# Designing a nanobody against a Microbacterium tail assembly chaperone

The target is a tail assembly chaperone from Microbacterium sp. ZXX196, possibly a single domain of the full protein.

Target sequence: MAETAKKRPQDHKPKAPEKVEITIGDRTVPGKKVVVDGIEVRVPDEALDDFELLDDIRGFQDAQDASRLPSLVRRLVGAEWKTVMDGLRDKETGRVGVERASTFVMDLFEALAPNS

The binder is a nanobody of 125 residues, numbered sequentially rather than by an antibody scheme.

Starting sequence: QVQLQESGGGLVQAGGSLRLSCAASGRTDSLREMGWFRQAPGKEREFVAAIRLRAGFTKYVDSVKGRFTISRDNSKNTVYLEMNSLKPEDTAVYYCGAAPENSKDSNFESAVAYWGQGTQVTVSS

Structure prediction before any mutation:
């Protein structure tokens, strides 16, 4: 380790999300691992470069159209869909609430884009 | 630890516009979300609008959609509420609220931990 022991002012900024490799079928791609609402989620970097994701975000954000949320989550989390739904599910009702899903999506985007 | 200062209130005729500002100071790097509430005489305080500070997601109460716009300037630690097409029923004291990043409550209205002093908005007919 060549880094000096001195603390720098940037030591207080939010940490970038953990870089990981993600297997999608027969491919291994770079991605990020974050914990949101107590759920560990892996998001491929390529999932953010998705024109149809942008359309879902616009509908959710600009039109306040919560019916976009299932597609939005599915595009971001892919094969982890069931794990995410199970983690968001209310144990008493068996349902995934719309407000909780909305908050999860916003928190996920913010965890993936830490530049501030 | 965080202080909020509202400004921009005043008296305006129906159909007019105002811009409210809320400047945050102190540990502002610990804030997740900021927004506006309002309280008319004899009524409970109600949510108006909120914005997530990192990614910019916004939320509005139905009665102000299309007329009010919340925005942020993170370099100034300030959020704004542009109020257009004002109506007499928009008359209220407007409060800025802020929710910390470490809040366990994801719902903004219940996550607010810091409040401003309020600024009066009066819309005359």
């Amino acid at each position: 380790m060549a880094e000096t022991a001195k603390k720098r002012p940037q030591d207080h900024k939010p940490k970038a999300p953990e870089k990981v490799e993600i297997t999608i079928g027969d491919r291994t791609v770079p991605g990020k691992k974050v914990v949101v609402d107590g759920i560990e989620v892996r998001v491929p970097d390529e999932a953010l470069d998705d024109f149809e994701l942008l359309d879902d975000i616009r509908g959710f954000q600009d039109a306040q159209d919560a019916s976009r949320l299932p597609s939005l989550v599915r595009r971001l989390v892919g094969a982890e869909w069931k794990t995410v739904m199970d983690g968001l599910r209310d144990k008493e009702t068996g349902r995934v609430g719309v407000e909780r899903a909305s908050t999860f999506v916003m928190d996920l985007f913010e965890a993936l884009a830490p530049n501030s | 630890q965080v202080q909020l200062q509202e400004s921009g209130g005043g008296l305006v005729q129906a159909g007019g516009s105002l811009r409210l500002s809320c400047a945050a100071s102190g540990r502002t790097d610990s804030l997740r979300e900021m927004g506006w509430f309002r309280q008319a005489p004899g009524k409970e305080r109600e949510f108006v609008a909120a914005i997530r500070l990192r990614a910019g997601f916004t939320k509005y109460v139905d009665s102000v959609k299309g007329r009010f716009t919340i925005s942020r300037d993170n370099s100034k630690n300030t959020v704004y509420l542009e109020m257009n097409s004002l109506k007499p029923e928009d008359t209220a004291v407007y409060y800025c609220g802020a929710a910390p990043e470490n809040s366990k409550d994801s719902n903004f209205e219940s996550a607010v931990a810091y409040w401003g002093q309020g600024t009066q908005v009066t819309v005359s007919s």

The site combines an acidic helical stretch of the target (E99, T103, M106, D107, F109 and E110), the loop that follows it (A113 and P114), and the helical residues F60 and Q61. The starting nanobody meets it through R52, R54, A55, F57 and T58 in CDR2, and S106 and N107 in CDR3.

All structures and binding effects here are predicted by computation, not measured in a laboratory. Each design is made from and compared with the reference, the best design so far, which is initially the starting sequence.

## Design 1: R54F and F57I

Combining R54F and F57I in CDR2 gives a much poorer predicted binder. In the reference, R54 hydrogen bonds to the backbone of target E110 and A113 and rests against E110 and P114. Binder F57 lies against target F60, M106 and F109. The mutations remove a hydrogen bond donor and an aromatic ring together, and the variant has no reliable placement on the target. Their separate effects cannot be read from this design.

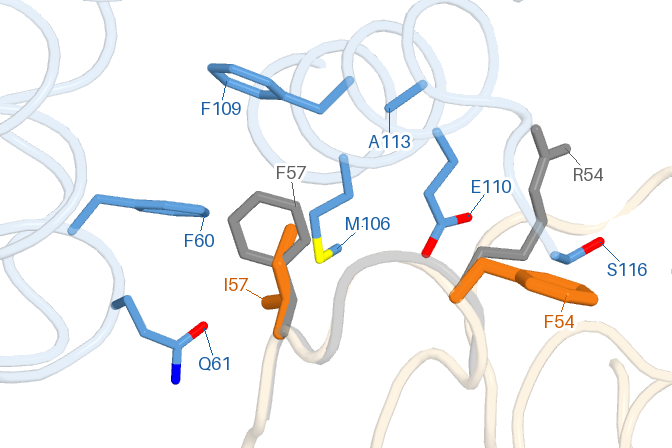
R54F and F57I laid onto the reference pose near target F60, M106, F109, E110 and A113, with old side chains gray, new ones orange and target residues blue. Each close-up shows one of several predicted models, with close polar atoms joined by dashes; a bond that most other predictions lack is treated as absent in the text.

## Design 2: R54F

With R54F alone, the nanobody is a much poorer predicted binder, and its pose is uncertain. Phenylalanine offers a surface for packing but cannot donate the hydrogen bonds that arginine makes to the backbone of target E110 and A113. Losing those bonds and the positive charge probably explains the decline. This mutation is damaging even with F57 intact.

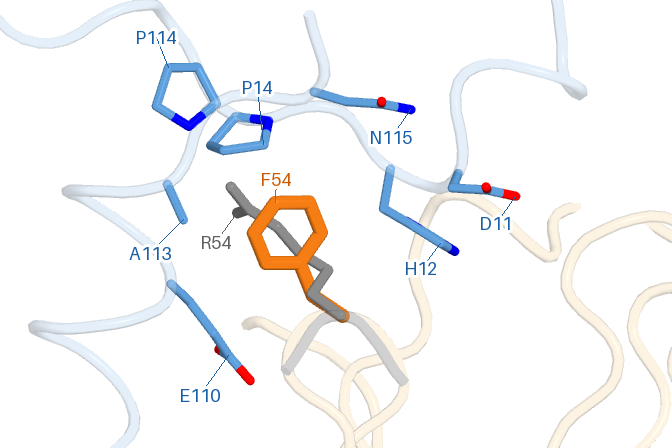
R54F with target E110, A113, P114 and N115.

## Design 3: R52Q

The CDR2 mutation R52Q yields a much poorer predicted binder. Binder R52 forms salt bridges with target D107 and E110 while lying against M106 and E110. Glutamine is polar but shorter and neutral, so it cannot make a salt bridge. No dependable pose emerges, which suggests that charge pairing here helps anchor the nanobody.

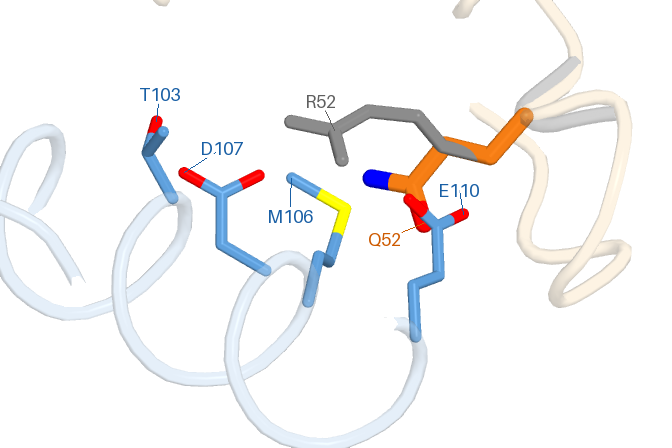
R52Q laid onto the reference pose, with target T103, M106, D107 and E110.

## Design 4: R54H

The R54H design is a poorer predicted binder, though the drop is smaller than with phenylalanine. Histidine can donate a hydrogen bond, but it is short and mostly neutral, and may not reach the target backbone at E110 and A113 as arginine does. The pose is too uncertain to show what it touches.

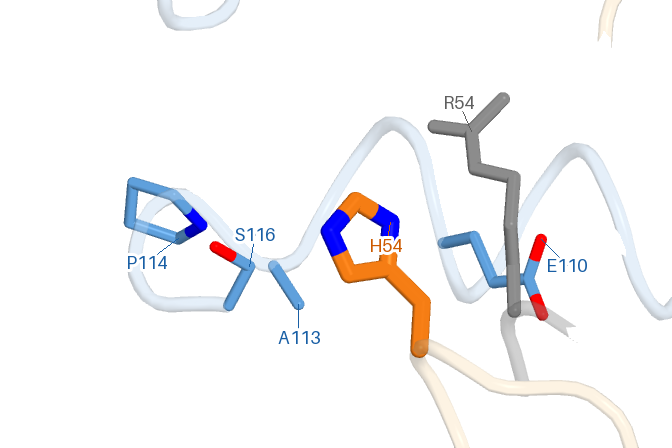
R54H with target E110, A113, P114 and S116.

## Design 5: D29L

D29L in CDR1 leaves the nanobody about as good a predicted binder as before. Neither aspartate nor leucine touches the target consistently from this position. The pose shifts and binder K59 gains a salt bridge with target E99, but this brings no net benefit. The mutation is not kept.

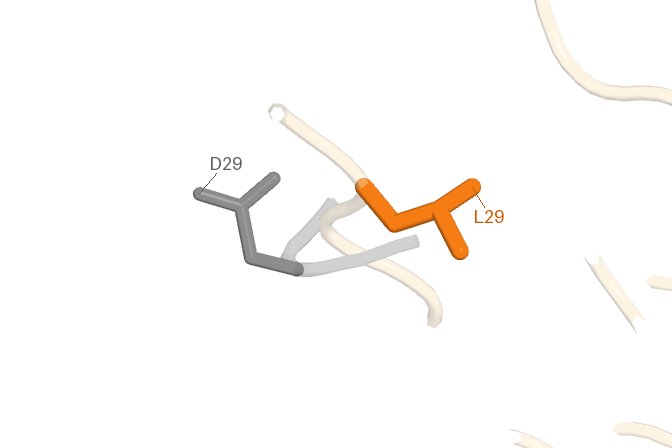
D29L, with the old binder laid onto the new pose and no target residue close enough to draw.

## Design 6: F57K

Introducing F57K makes the nanobody a much poorer predicted binder. The reference phenylalanine sits against a hydrophobic patch formed by target F60, M106 and F109. Lysine replaces its flat ring with a flexible chain whose charge is costly to bury, and no trustworthy pose is found. The target has acidic residues nearby, but this particular spot appears to call for nonpolar packing.

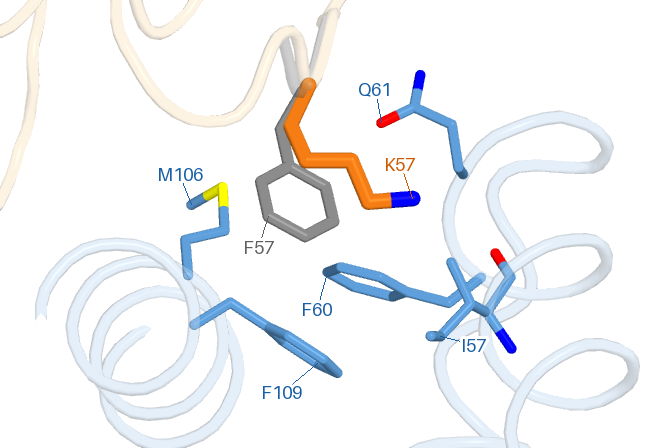
F57K laid onto the reference pose, with target I57, F60, Q61, M106 and F109.

## Design 7: N107Q

With N107Q in CDR3, the design is a comparable predicted binder to the reference. Binder N107 hydrogen bonds to target E99, whereas the longer glutamine simply rests against it, and binder K59 gains a salt bridge to E99. Either the asparagine's bond matters little or the new contacts make up for it. The reference keeps N107.

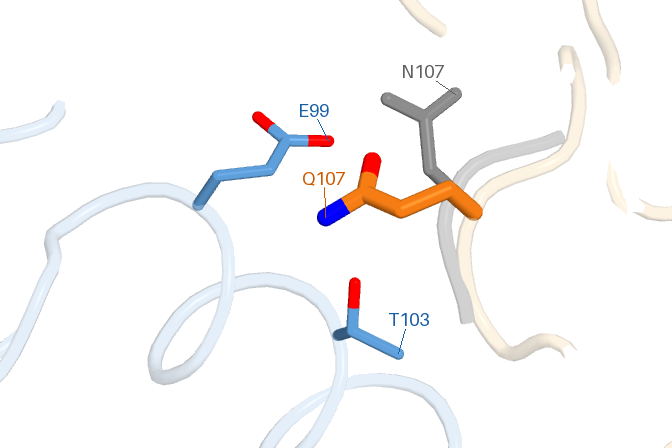
N107Q with target E99 and T103.

## Design 8: F57S

F57S produces a much poorer predicted binder, with no settled position on the target. Serine is small and polar, and could cover little of target F60, M106 and F109. Since it adds no charge, the problem at binder position 57 seems to go beyond burying a lysine. Loss of the ring's broad contact would account for both results.

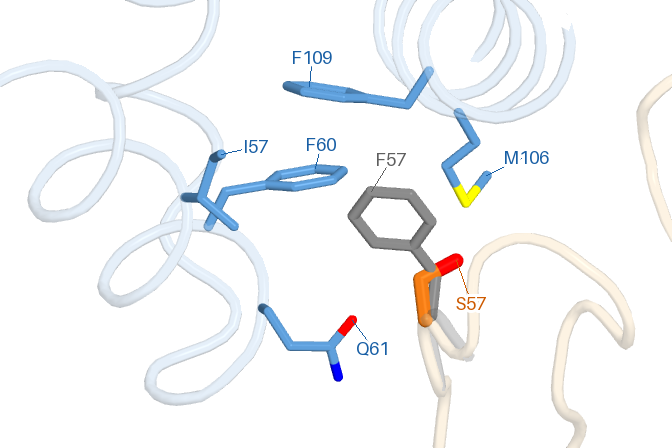
F57S laid onto the reference pose, with target I57, F60, Q61, M106 and F109.

## Design 9: R52L and N107T

The design carrying R52L and N107T is a much poorer predicted binder and lacks a reliable pose. Leucine might still lie against target M106, but cannot pair with the charges of D107 and E110. Threonine alters the residue that hydrogen bonds to target E99. The result with R52Q makes the lost arginine the likelier cause, although neither mutation is isolated here.

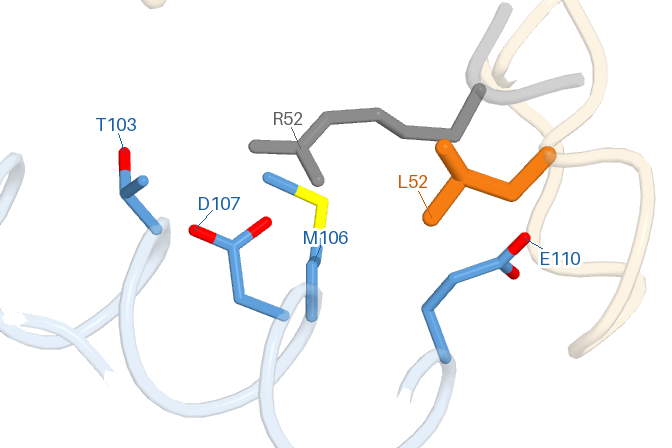
R52L with target T103, M106, D107 and E110.

## Design 10: D105G

D105G in CDR3 gives a better predicted binder. The aspartate has no consistent contact with the target, and the glycine only grazes target T103 and D107. Such light contact explains little by itself. Plausibly, removing a negative charge eases the approach to an acidic surface, or glycine lets the loop adjust.

The gain comes even though binder E109 now sits close to target E99, which has the same charge. This design becomes the reference, and G105 is carried forward.

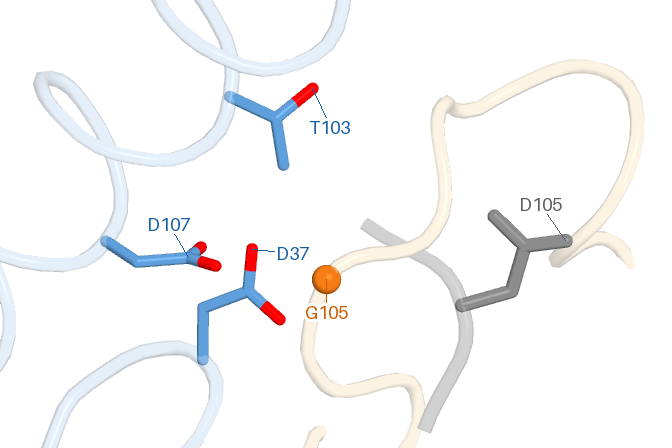
D105G, with the old binder laid onto the new pose, near target D37, T103 and D107.

## Design 11: A55L and T58H

Adding A55L and T58H in CDR2 makes a much better predicted binder. In the reference, A55 touches target E110 and hydrogen bonds to it through its own backbone. Leucine gives up that bond but spreads across target F109, E110 and A113, extending the nonpolar contact.

Binder T58 hydrogen bonds to target Q61 through both backbone and side chain. Histidine keeps these interactions, lies against Q61 and also bonds to its backbone, while the backbone of H58 now bonds to target Q64 as well. The neighboring binder F57 trades contact with target F60 for Q61.

Both new side chains plausibly help, but the credit belongs to the pair. The new reference carries L55, H58 and G105.

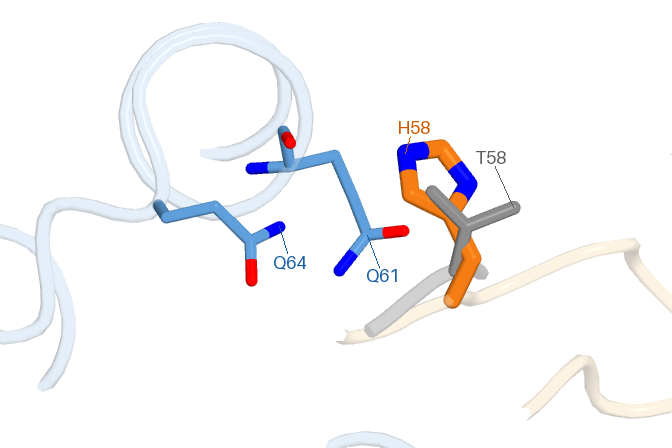
T58H with target Q61 and Q64.

## Design 12: R52H and R54H

Together, R52H and R54H give a much poorer predicted binder whose placement is unresolved. In this reference, R52 still forms salt bridges with target D107 and E110, and R54 touches E110 and bonds to the backbone of A113. Histidines lack the reach and dependable charge of these arginines. The improvements elsewhere do not appear to compensate for replacing both.

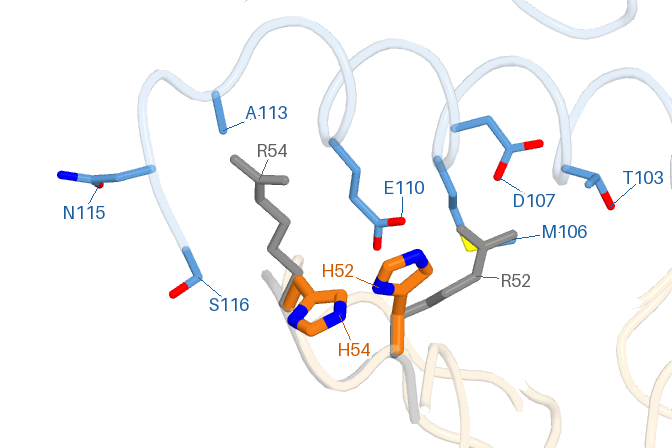
R52H and R54H laid onto the reference pose, with target M106, D107, E110 and A113.

## Design 13: S106T

After S106T in CDR3, the nanobody is neither a better nor a poorer predicted binder. Binder S106 only brushes target T103, and threonine does the same. The extra methyl group seems to find nothing useful to cover, so the reference retains serine.

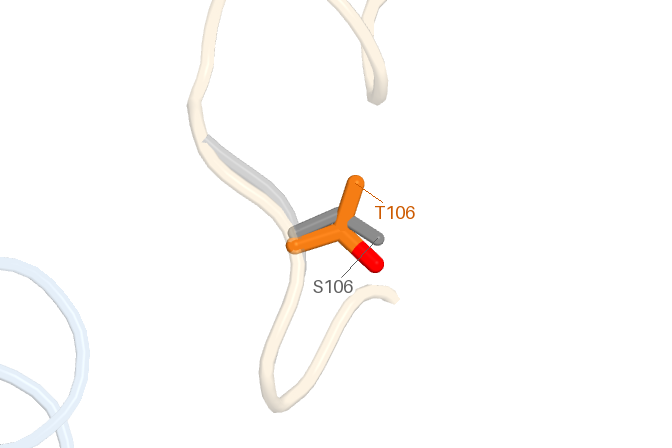
S106T, with no target residue close enough to draw.

## Design 14: R54I

R54I results in a poorer predicted binder. Isoleucine keeps the contact with target E110 but loses the hydrogen bond to the backbone of A113. Because this variant retains a pose, it shows more directly what the phenylalanine and histidine designs suggest. Packing alone seems insufficient here without a long, positively charged donor.

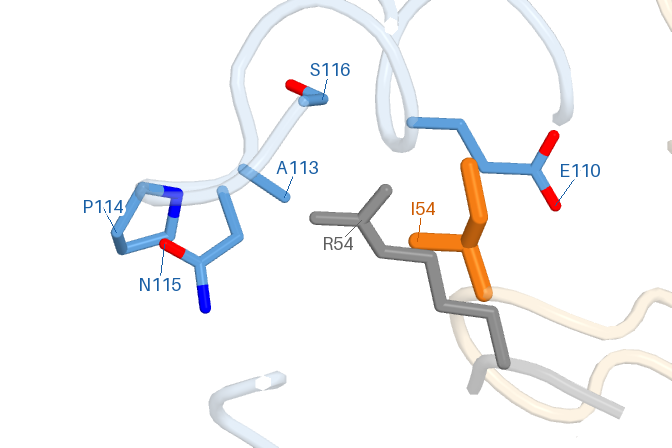
R54I with target E110, A113, P114 and N115.

## Design 15: R54E and S106G

Pairing R54E with S106G also gives a poorer predicted binder. Glutamate touches target E110 but loses the bond to the A113 backbone, and brings negative charge to an acidic region. Glycine brushes target T103 much as serine does, while the neighboring binder G105 loses a backbone hydrogen bond that it makes to target D107 in the reference. Either mutation could contribute, and the decline fits the other replacements of R54.

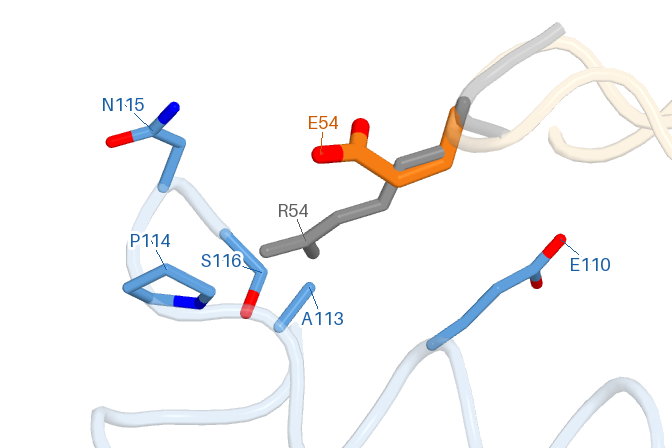
R54E with target E110, A113, P114 and N115.

## Design 16: L55F and N107D

With L55F and N107D, the design is a poorer predicted binder. Phenylalanine touches the same target residues as leucine (F109, E110 and A113), so its extra bulk reaches no new partner. At binder position 107, aspartate rests against target E99 as the reference asparagine does, but now places like charges together.

Binder E109 is no longer close to E99, yet the overall result is still a loss. Repulsion from the new aspartate is a reasonable explanation, though a poorer fit of the phenylalanine cannot be excluded.

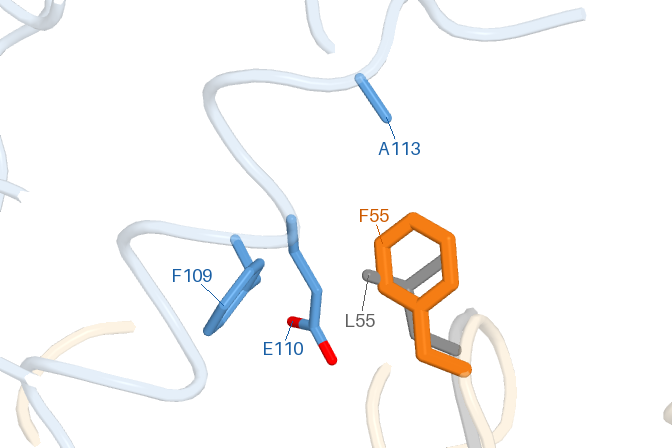
L55F with target F109, E110 and A113.

## Design 17: L55Q and F57L

The combination of L55Q and F57L is a much poorer predicted binder, without a dependable pose. In the reference, L55 covers target F109, E110 and A113, and F57 covers target Q61, M106 and F109. Glutamine makes one side chain polar, and leucine makes the other smaller and nonaromatic. Both could weaken the packing around target F109, but their shares cannot be separated.

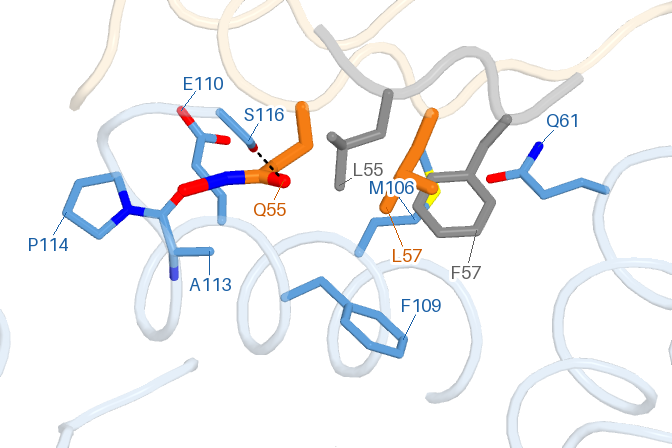
L55Q and F57L laid out near target Q61, M106, F109, E110 and A113.

## The best design and what the target favors

Design 11 is the best overall and a much better predicted binder than the start. It carries A55L, T58H and D105G, and its modelled interface has moderate confidence.

Final sequence: QVQLQESGGGLVQAGGSLRLSCAASGRTDSLREMGWFRQAPGKEREFVAAIRLRLGFHKYVDSVKGRFTISRDNSKNTVYLEMNSLKPEDTAVYYCGAAPENSKGSNFESAVAYWGQGTQVTVSS

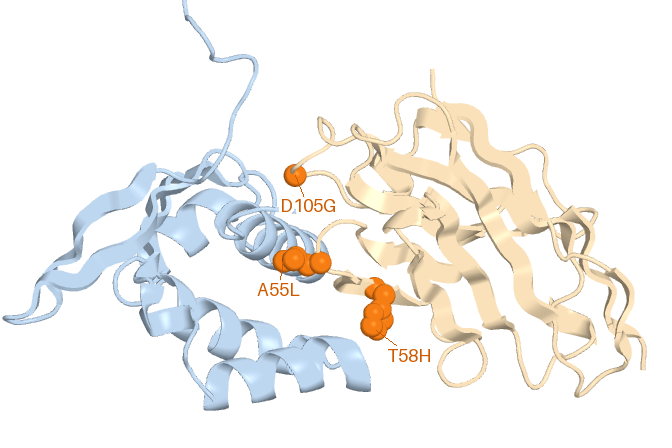
The whole final complex, with the target pale blue, the binder pale orange and the side chains that differ from the start as orange spheres.

CDR2 carries most of the interface. The predictions favor arginine at binder position 52, to pair with target D107 and E110, and at position 54, to reach the backbone of target A113. They favor phenylalanine at 57 against target M106 and F109. Every design that replaces one of these three is a poorer predicted binder. Leucine at 55 and histidine at 58 are favored as a pair, covering target F109 and A113 and hydrogen bonding to Q61 and Q64.

Around this core, binder K59 forms a salt bridge with target E99, framework K65 touches target Q64, and K104 in CDR3 touches target D107. Glycine is preferred to aspartate at binder position 105. Serine or threonine serves at 106, and a neutral amide at 107.

The predictions argue against losing either arginine, against a small or charged residue at 57 and, more tentatively, against acidic side chains in CDR3 near the target's own acids. What they favor is long, positive side chains at the acidic helix and the loop after it, nonpolar cover over target M106 and F109, and hydrogen bonding around target Q61.